# Shaping a nanobody to the loops and strands of a cupin

How do you grip a surface made largely of glycine, alanine and proline, edged with lysines and glutamates? This site on a cupin domain-containing protein from Nannocystis offers exposed backbone for hydrogen bonding, small nonpolar patches and flexible charges, each with different demands.

Target sequence: MSRTGSAILFLIAMTAGCDRAPTTKSEPTPAEVAKPEPPKSPPLPAAVTSLAQAEHRQKGGGAAQIWALARGQNAFLGKLEMAPGGKVPEHRDPTEEYIHILSGSGKFMIDGQSHEVGPGTTIYMPPGALVSFENGPEPLVAIQVFAGPEPAAKYDAWERVPASP

Starting nanobody: QVQLQESGGGLVQPGGSLRLSCAASGDIFSGGLMGWYRQAPGHQRELVAVKGSFGNTKYTESVKGRFTISRDNARKMVYLQMNSLKPEDTAVYYCNARVFIFGADDFEEYDYWGQGTQVTVSS

Co-folded model of the target and the binder:
Amino acid sequence: MSRTGSAILFLIAMTAGCDRAPTTKSEPTPAEVAKPEPPKSPPLPAAVTSLAQAEHRQKGGGAAQIWALARGQNAFLGKLEMAPGGKVPEHRDPTEEYIHILSGSGKFMIDGQSHEVGPGTTIYMPPGALVSFENGPEPLVAIQVFAGPEPAAKYDAWERVPASP
Amino acid sequence: QVQLQESGGGLVQPGGSLRLSCAASGDIFSGGLMGWYRQAPGHQRELVAVKGSFGNTKYTESVKGRFTISRDNARKMVYLQMNSLKPEDTAVYYCNARVFIFGADDFEEYDYWGQGTQVTVSS
């Protein structure tokens, strides 16, 4: 049981301003000013990171590799490597994906259309696109962005590659 | 399970030609890489030529311009036409079929080899 200040209820209503009456003595009171939404989480700090510092993970004994180059509030940026002859089966992601090919060649299927890709090619996949990929006979090296980053959570299950001592 | 059977090896003079064939059984030709590797005595097995399901090829440097890989998916065959053969091409040649599948939550690897066919280029 406590005497917390005599129960002085907020006598000032925090209400959304509905402005009907143009005049009389229009003084905006705190009650007519809608509370601003709380700000989103603070921005992450700036970072400058080398490839050697990046979290490195692999799947299939290194047949696919990912370096998490940056994990922002709104996007994931990674470097992806895939061994020759790799395939990514048909799937959909809930957010946008960008891939820029640095080396190697392959074939995307995107919403039923075939696209052969190679060095210098940029691929944009909108949310929910039906996508599959076949790598060719060279190692593939690419930059990958998920905007938003939610699909990159799959990499948390990949095997961590320890940094060299 | 996929089985690969090579044929067409043999003895040939320098400058001659051979055509290797590989017949595949099973369901490998819907995707992946098919091709040829070779192993000479005292050496590691090395890539010769591979071809993807959509037509991309890769050759080791020493055979470019002399060897041609081709693929007949309807007959489940892969071929290696070897022209201008040199003594350095003497090796056992192996057919290979390979694919890695990166599912959302799983990984599958298929890597099949034939028994090999001897190619001998006598000087």
């Amino acid at each position: 049981m406590s005497r917390t200040g005599s129960a002085i209820l907020f006598l000032i209503a925090m209400t959304a301003g509905c402005d009907r009456a143009p005049t009389t003595k229009s003084e905006p009171t705190p009650a007519e000013v809608a509370k601003p939404e709380p700000p989103k989480s603070p921005p992450l700090p700036a970072a400058v990171t080398s490839l050697a510092q990046a979290e490195h993970r692999q799947k299939g004994g290194g047949a696919a590799q990912i370096w998490a180059l940056a994990r922002g509030q709104n996007a994931f940026l990674g470097k992806l490597e895939m061994a020759p002859g790799g395939k990514v089966p048909e799937h959909r992601d809930p957010t946008e994906e960008y891939i820029h090919i640095l080396s190697g060649s392959g074939k995307f299927m995107i919403d039923g259309q075939s696209h052969e890709v190679g060095p210098g090619t940029t691929i944009y996949m909108p949310p929910g696109a039906l996508v599959s990929f076949e790598n060719g006979p060279e190692p593939l090296v690419a930059i990958q962005v998920f905007a938003g980053p939610e699909p990159a959570a799959k990499y948390d299950a990949w095997e961590r590659v320890p940094a060299s001592p | 399970q996929v089985q690969l059977q090579e044929s067409g090896g043999g003895l040939v003079q320098p400058g001659g030609s051979l055509r290797l064939s590989c017949a595949a059984s099973g369901d490998i030709f819907s995707g992946g890489l098919m091709g040829w590797y070779r192993q000479a005595p005292g050496h590691q097995r090395e890539l010769v030529a591979v071809k993807g399901s959509f037509g991309n090829t890769k050759y080791t440097e020493s055979v470019k311009g002399r060897f041609t890989i081709s693929r007949d998916n309807a007959r489940k065959m892969v071929y290696l036409q070897m022209n201008s053969l040199k003594p350095e091409d003497t090796a056992v040649y192996y057919c290979n079929a390979r694919v890695f599948i990166f599912g959302a939550d799983d990984f599958e690897e298929y890597d099949y080899w034939g028994q090999g066919t001897q190619v001998t280029v006598s000087s």

Numbering runs sequentially along each chain, without an antibody numbering scheme. All structures and binding outcomes here are computed, not measured.

At the start, the binder's CDR1 and CDR2 meet the target around Pro84 and the Glu134 to Glu138 stretch. CDR3 hydrogen-bonds through its backbone to target Gly85, Lys87 and Lys59. Each variant is made from the running best and compared with it.

## N56K/G103D

N56K/G103D leaves predicted binding essentially unchanged, so the starting design stays the running best. In CDR2, Lys56 lies against target Pro137 as asparagine did. In CDR3, Asp103 keeps the backbone hydrogen bond to target Lys59 and adds contact with Pro89. Both positions appear to tolerate a charge, at least in combination.

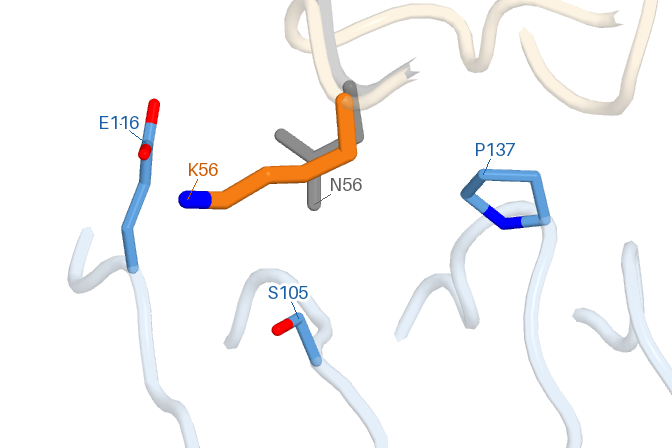
N56K near target Ser105, Glu116 and Pro137, with the old side chain gray, the new one orange and the target blue. Here and below, any dashes link polar atoms that lie close in one sampled model; a bond that most other predictions lack is treated as absent in the text.

## L33F/V99L

With L33F/V99L, the modelled interaction gets much weaker. Phe33 in CDR1 still meets target Pro84, Gly85 and Pro137, and Leu99 in CDR3 still meets Lys87. However, binder Phe100 loses its backbone hydrogen bond to target Gly85. The extra bulk may push CDR3 out of alignment, though either swap could be responsible.

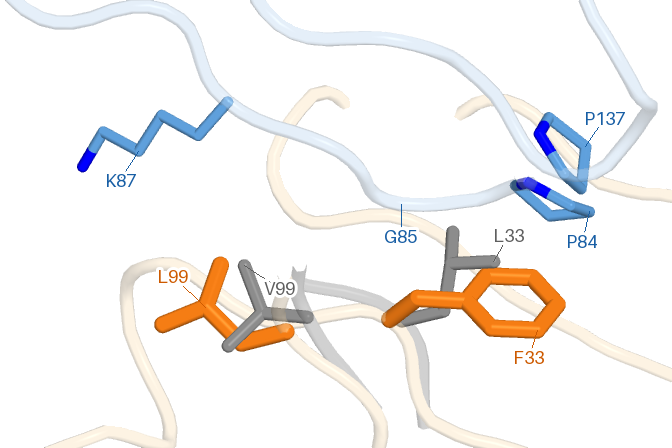
L33F/V99L, with the old binder overlaid on the new pose, beside target Pro84, Gly85, Lys87 and Pro137.

## L33P/N56K

L33P/N56K is far inferior by the score, and the model cannot place it reliably. Proline removes leucine's reach toward target Pro84, Gly85 and Pro137 and restricts the CDR1 backbone. Since N56K was tolerated in the earlier pair, suspicion falls on the proline.

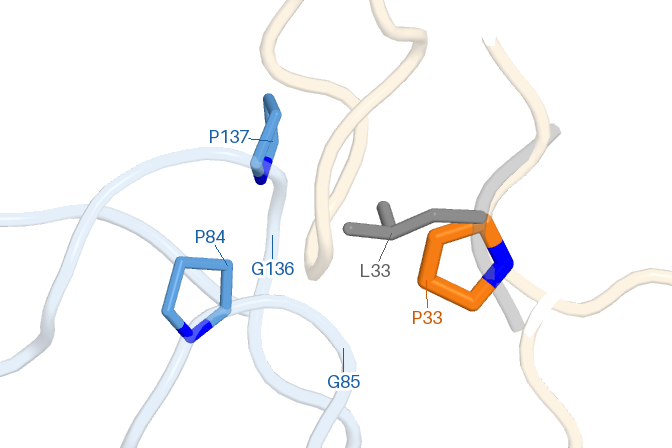
L33P overlaid on the earlier pose, near target Pro84, Gly85, Gly136 and Pro137.

## L33E/D105G

Predicted binding is much weaker for L33E/D105G, again without a dependable pose. Glutamate would bring a carboxylate into the nonpolar patch that binder Leu33 covers, a plausible penalty. Asp105 in CDR3 only grazed target Lys59, but glycine there could loosen the loop, so the cause remains open.

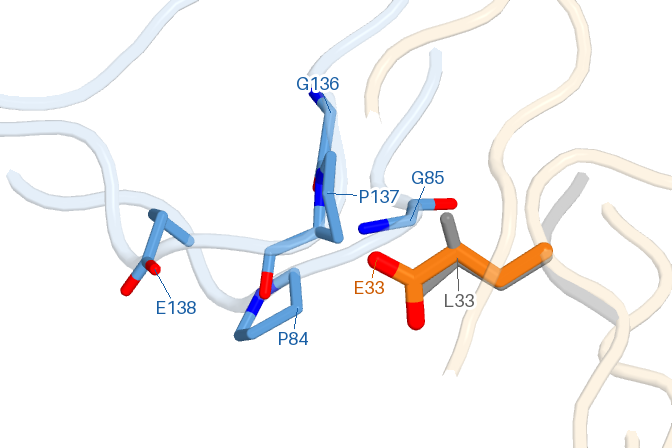
L33E overlaid on the earlier pose, near target Pro84, Gly85, Pro137 and Glu138.

## F100I

F100I is predicted to bind more tightly and becomes the running best. This CDR3 residue keeps its backbone hydrogen bonds to target Gly85 and Lys87 and its contact with Ala63, while giving up Ala83. The contacts alone don't explain the gain. Isoleucine is β-branched and favors an extended backbone, which may suit this strand-like pairing.

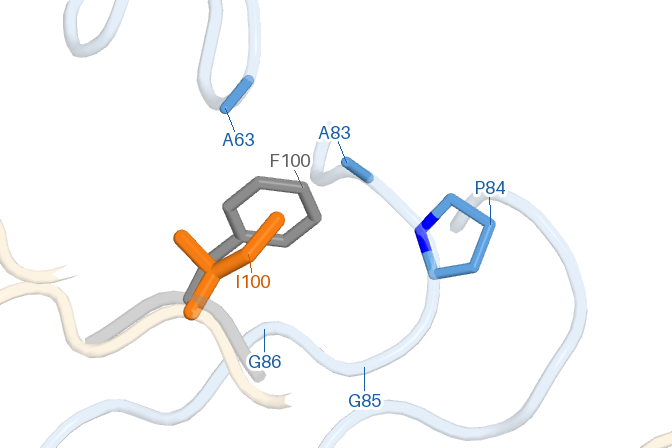
F100I beside target Ala63, Ala83, Pro84, Gly85 and Gly86.

## I101S/F102Y

The modelled interaction weakens sharply with I101S/F102Y. In CDR3, Ile101 rested against target Pro89, whereas serine only brushes Pro89 and Lys87. Tyr102 keeps phenylalanine's contacts and adds a hydrogen bond to the backbone of target Ala63, and binder Asn56 gains one to target Ser105.

Meanwhile, backbone hydrogen bonds disappear between binder Ile100 and target Gly85, and between binder Asp106 and target Lys59. The new polar contacts apparently cannot make up for a less well seated loop.

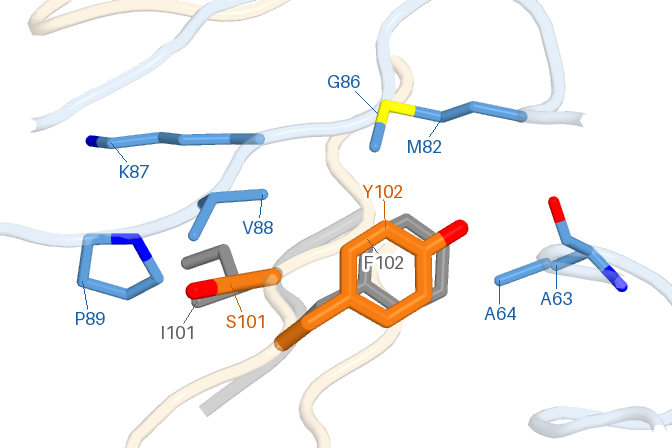
I101S/F102Y among target Ala63, Ala64, Met82, Lys87 and Pro89.

## L33P

On its own, L33P is predicted to bind far more weakly, and no reliable pose emerges. In the running best, binder Leu33 spans target Pro84, Gly85, Gly136 and Pro137, bridging separate loops. This swap alone is enough to undo the modelled complex, probably through lost packing, a distorted CDR1, or both.

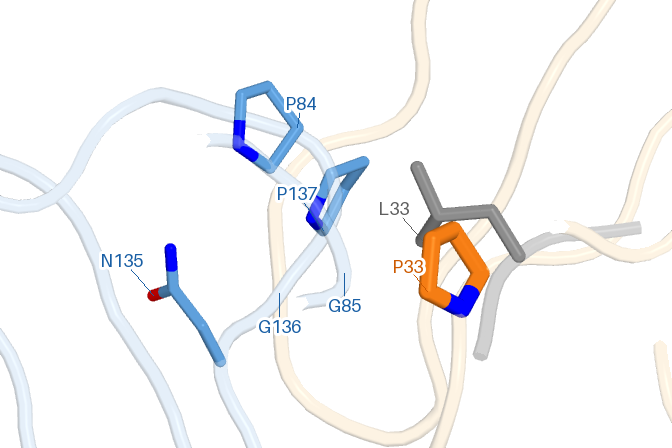
L33P near target Pro84, Gly85, Gly136 and Pro137.

## S53T/F102R

S53T/F102R is greatly inferior by the score and yields no trustworthy placement. Ser53 in CDR2 had hydrogen-bonded to target Glu134, and threonine keeps the hydroxyl while adding a methyl. Arg102 would put a positive charge where phenylalanine covered target Ala63, Ala64, Met82 and Gly86, close to Lys59 and Lys87. That looks the likelier problem, although neither swap is tested alone.

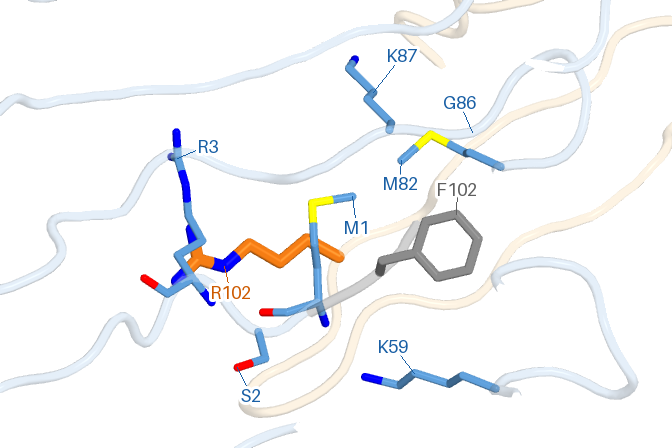
F102R overlaid on the earlier pose, near target Lys59, Met82, Gly86 and Lys87.

## F54Q

Predicted binding is weaker with F54Q. In CDR2, the Phe54 ring lies across target Gly106, Lys107, Glu116, Glu134, Asn135 and Gly136. Glutamine retains only Lys107. A flat ring can cover glycine backbone and the carbon stems of charged side chains, which a flexible amide probably does less well.

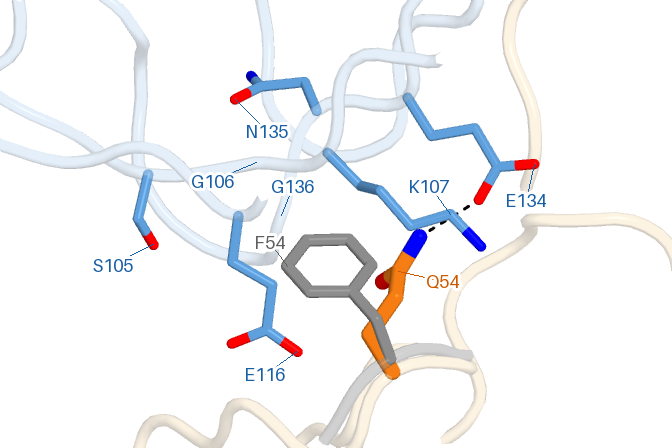
F54Q beside target Gly106, Lys107, Glu116, Glu134 and Gly136.

## F102I/F107V

F102I/F107V strengthens the modelled interaction, and both CDR3 swaps carry forward. Ile102 keeps target Ala63, Ala64, Met82 and the backbone hydrogen bond to Lys87, losing Gly86. Val107 touches target Lys59 and Gly60, where phenylalanine touched Gly60 and Ala63.

The loop also adjusts: binder Ala104 takes over from Asp106 in hydrogen-bonding to target Lys59, and binder Ile100 leaves target Ala63. Smaller branched side chains may fit here more comfortably, but the credit belongs to the pair.

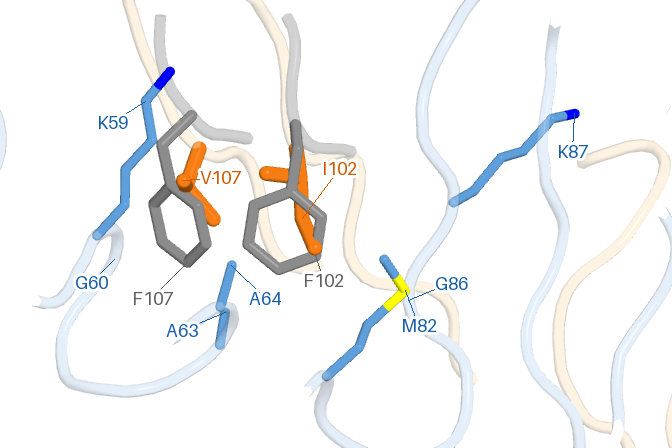
F102I/F107V near target Lys59, Gly60, Ala63, Ala64 and Met82.

## V99I/E109R

V99I/E109R is superior by the score and takes over as the running best. In CDR3, Ile99 keeps valine's contact with target Lys87. Glu109 scarcely reached target Gly60, but arginine hydrogen-bonds to its backbone, plausibly because the long side chain can donate to a carbonyl, as glutamate cannot. Binder Gly32 also gains a backbone hydrogen bond to target Glu134. Either swap, or both, may produce the gain.

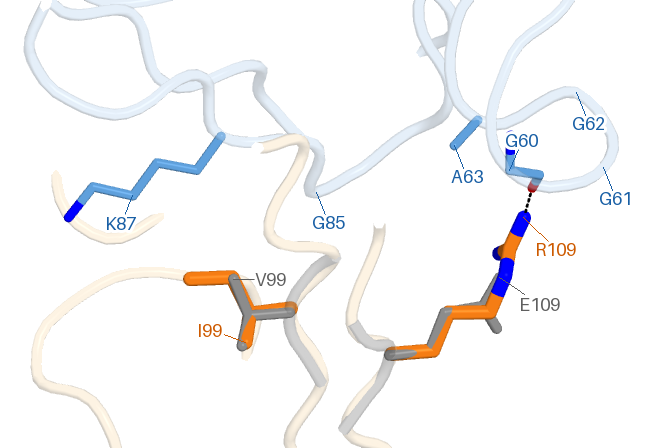
V99I/E109R near target Gly60, Gly61, Gly62 and Lys87.

## G31R/A104Y

G31R/A104Y is predicted to bind more weakly. In CDR1, Gly31 only skimmed target Glu134, while Arg31 makes a backbone hydrogen bond to Lys87. In CDR3, Tyr104 keeps the bond to target Lys59 and reaches Lys154. Binder Ile100 also picks up target Gly86.

Against that, binder Gly32, Leu33 and Ile99 lose their links to target Glu134, Gly136 and Lys87, respectively. This suggests an unfavorable shift around CDR1.

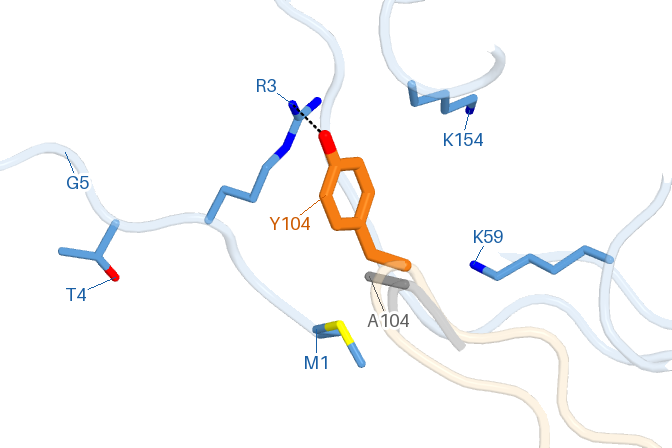
A104Y near target Arg3, Lys59 and Lys154.

## G31N/F54L

For G31N/F54L, predicted binding is weaker. Binder Leu54 retains only target Lys107 and Glu134 from the ring's broad footprint, so hydrophobicity alone seems insufficient. Binder Asn31 makes the same backbone bond to target Lys87 as arginine did, with the same changes at binder Gly32, Leu33, Ile99 and Ile100. That recurring pattern suggests glycine helps set CDR1's shape, though position 31 is never changed alone.

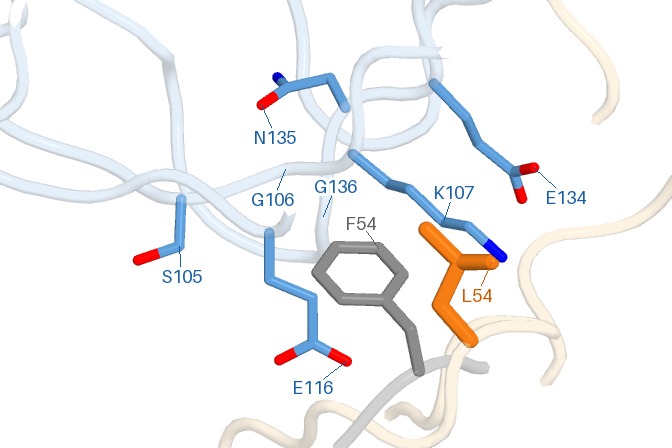
F54L beside target Gly106, Lys107, Glu116, Glu134 and Gly136.

## A104G

A104G makes no appreciable difference to the modelled interaction, and the running best keeps alanine. This CDR3 residue hydrogen-bonds to target Lys59 through its backbone, as glycine does too, so the methyl group appears dispensable.

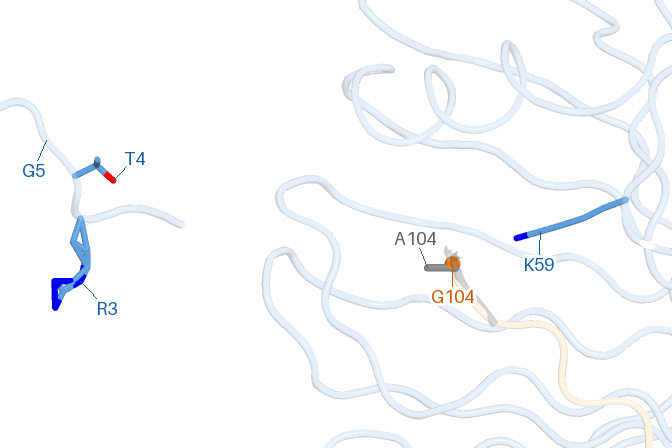
A104G near target Arg3, Thr4, Gly5 and Lys59.

## I99L/I100Y

The modelled interaction gets weaker with I99L/I100Y. Binder Leu99 still touches target Lys87, and Tyr100 keeps the backbone bonds to Gly85 and Lys87 while adding contact with Ala83. Farther away, binder Phe54 loses target Glu116. These small changes don't clearly explain the result. Both swaps remove β-branching, however, which fits the earlier preference for isoleucine over phenylalanine at position 100.

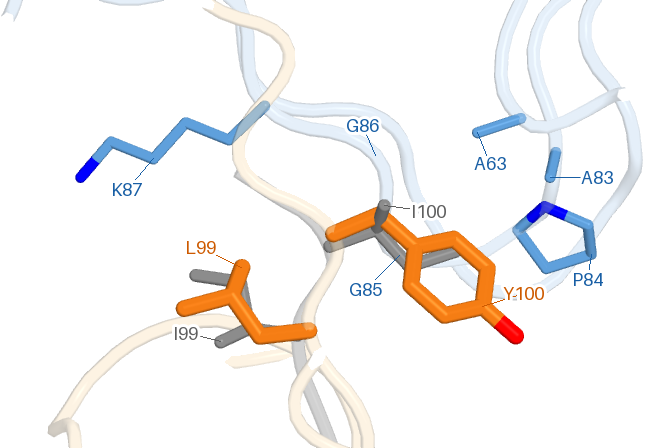
I99L/I100Y near target Ala83, Gly85, Gly86 and Lys87.

## The resulting design

The overall best carries V99I/F100I/F102I/F107V/E109R, all in CDR3. It has a confidently modelled interface and is predicted to bind much more tightly than the start.

Final sequence: QVQLQESGGGLVQPGGSLRLSCAASGDIFSGGLMGWYRQAPGHQRELVAVKGSFGNTKYTESVKGRFTISRDNARKMVYLQMNSLKPEDTAVYYCNARIIIIGADDVERYDYWGQGTQVTVSS

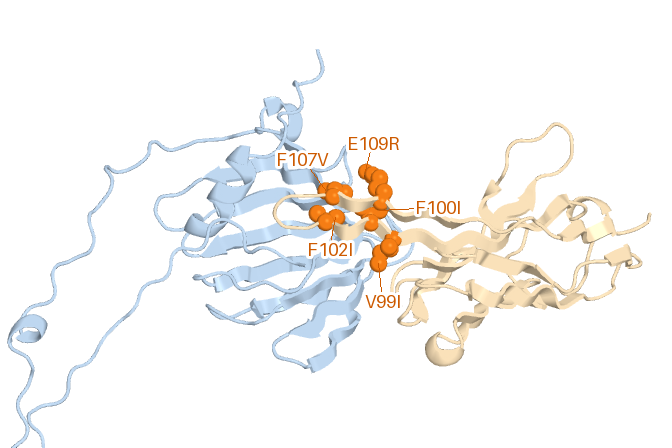
The whole final complex, with the target pale blue, the binder pale orange and the changed side chains as orange spheres.

## What this target wants

The predictions favor an extended CDR3 whose residues 100 and 102 pair with the backbone of target Gly85 and Lys87. Isoleucine at binder positions 99 to 102 and valine at 107 supply compact nonpolar surfaces, and Arg109 reaches the backbone of target Gly60. Only the gain from Ile100 is isolated. Binder positions 103 and 104 hold target Lys59 through their backbones and seem less particular about side chains.

Elsewhere, the favored binder keeps Leu33 between target Pro84 and Pro137, and the Phe54 ring across Gly106 and Gly136. Its Ser53 hydrogen-bonds to target Glu134, and its Lys58 forms a salt bridge with Glu138.

The predictions argue most directly against proline at binder position 33 and glutamine at 54. Paired swaps also caution against charge or extra bulk at 33, replacing Gly31, leucine at 54 or 99, tyrosine at 100, and more polar side chains at 101 and 102. An added hydrogen bond deserves little trust when it displaces existing backbone contacts.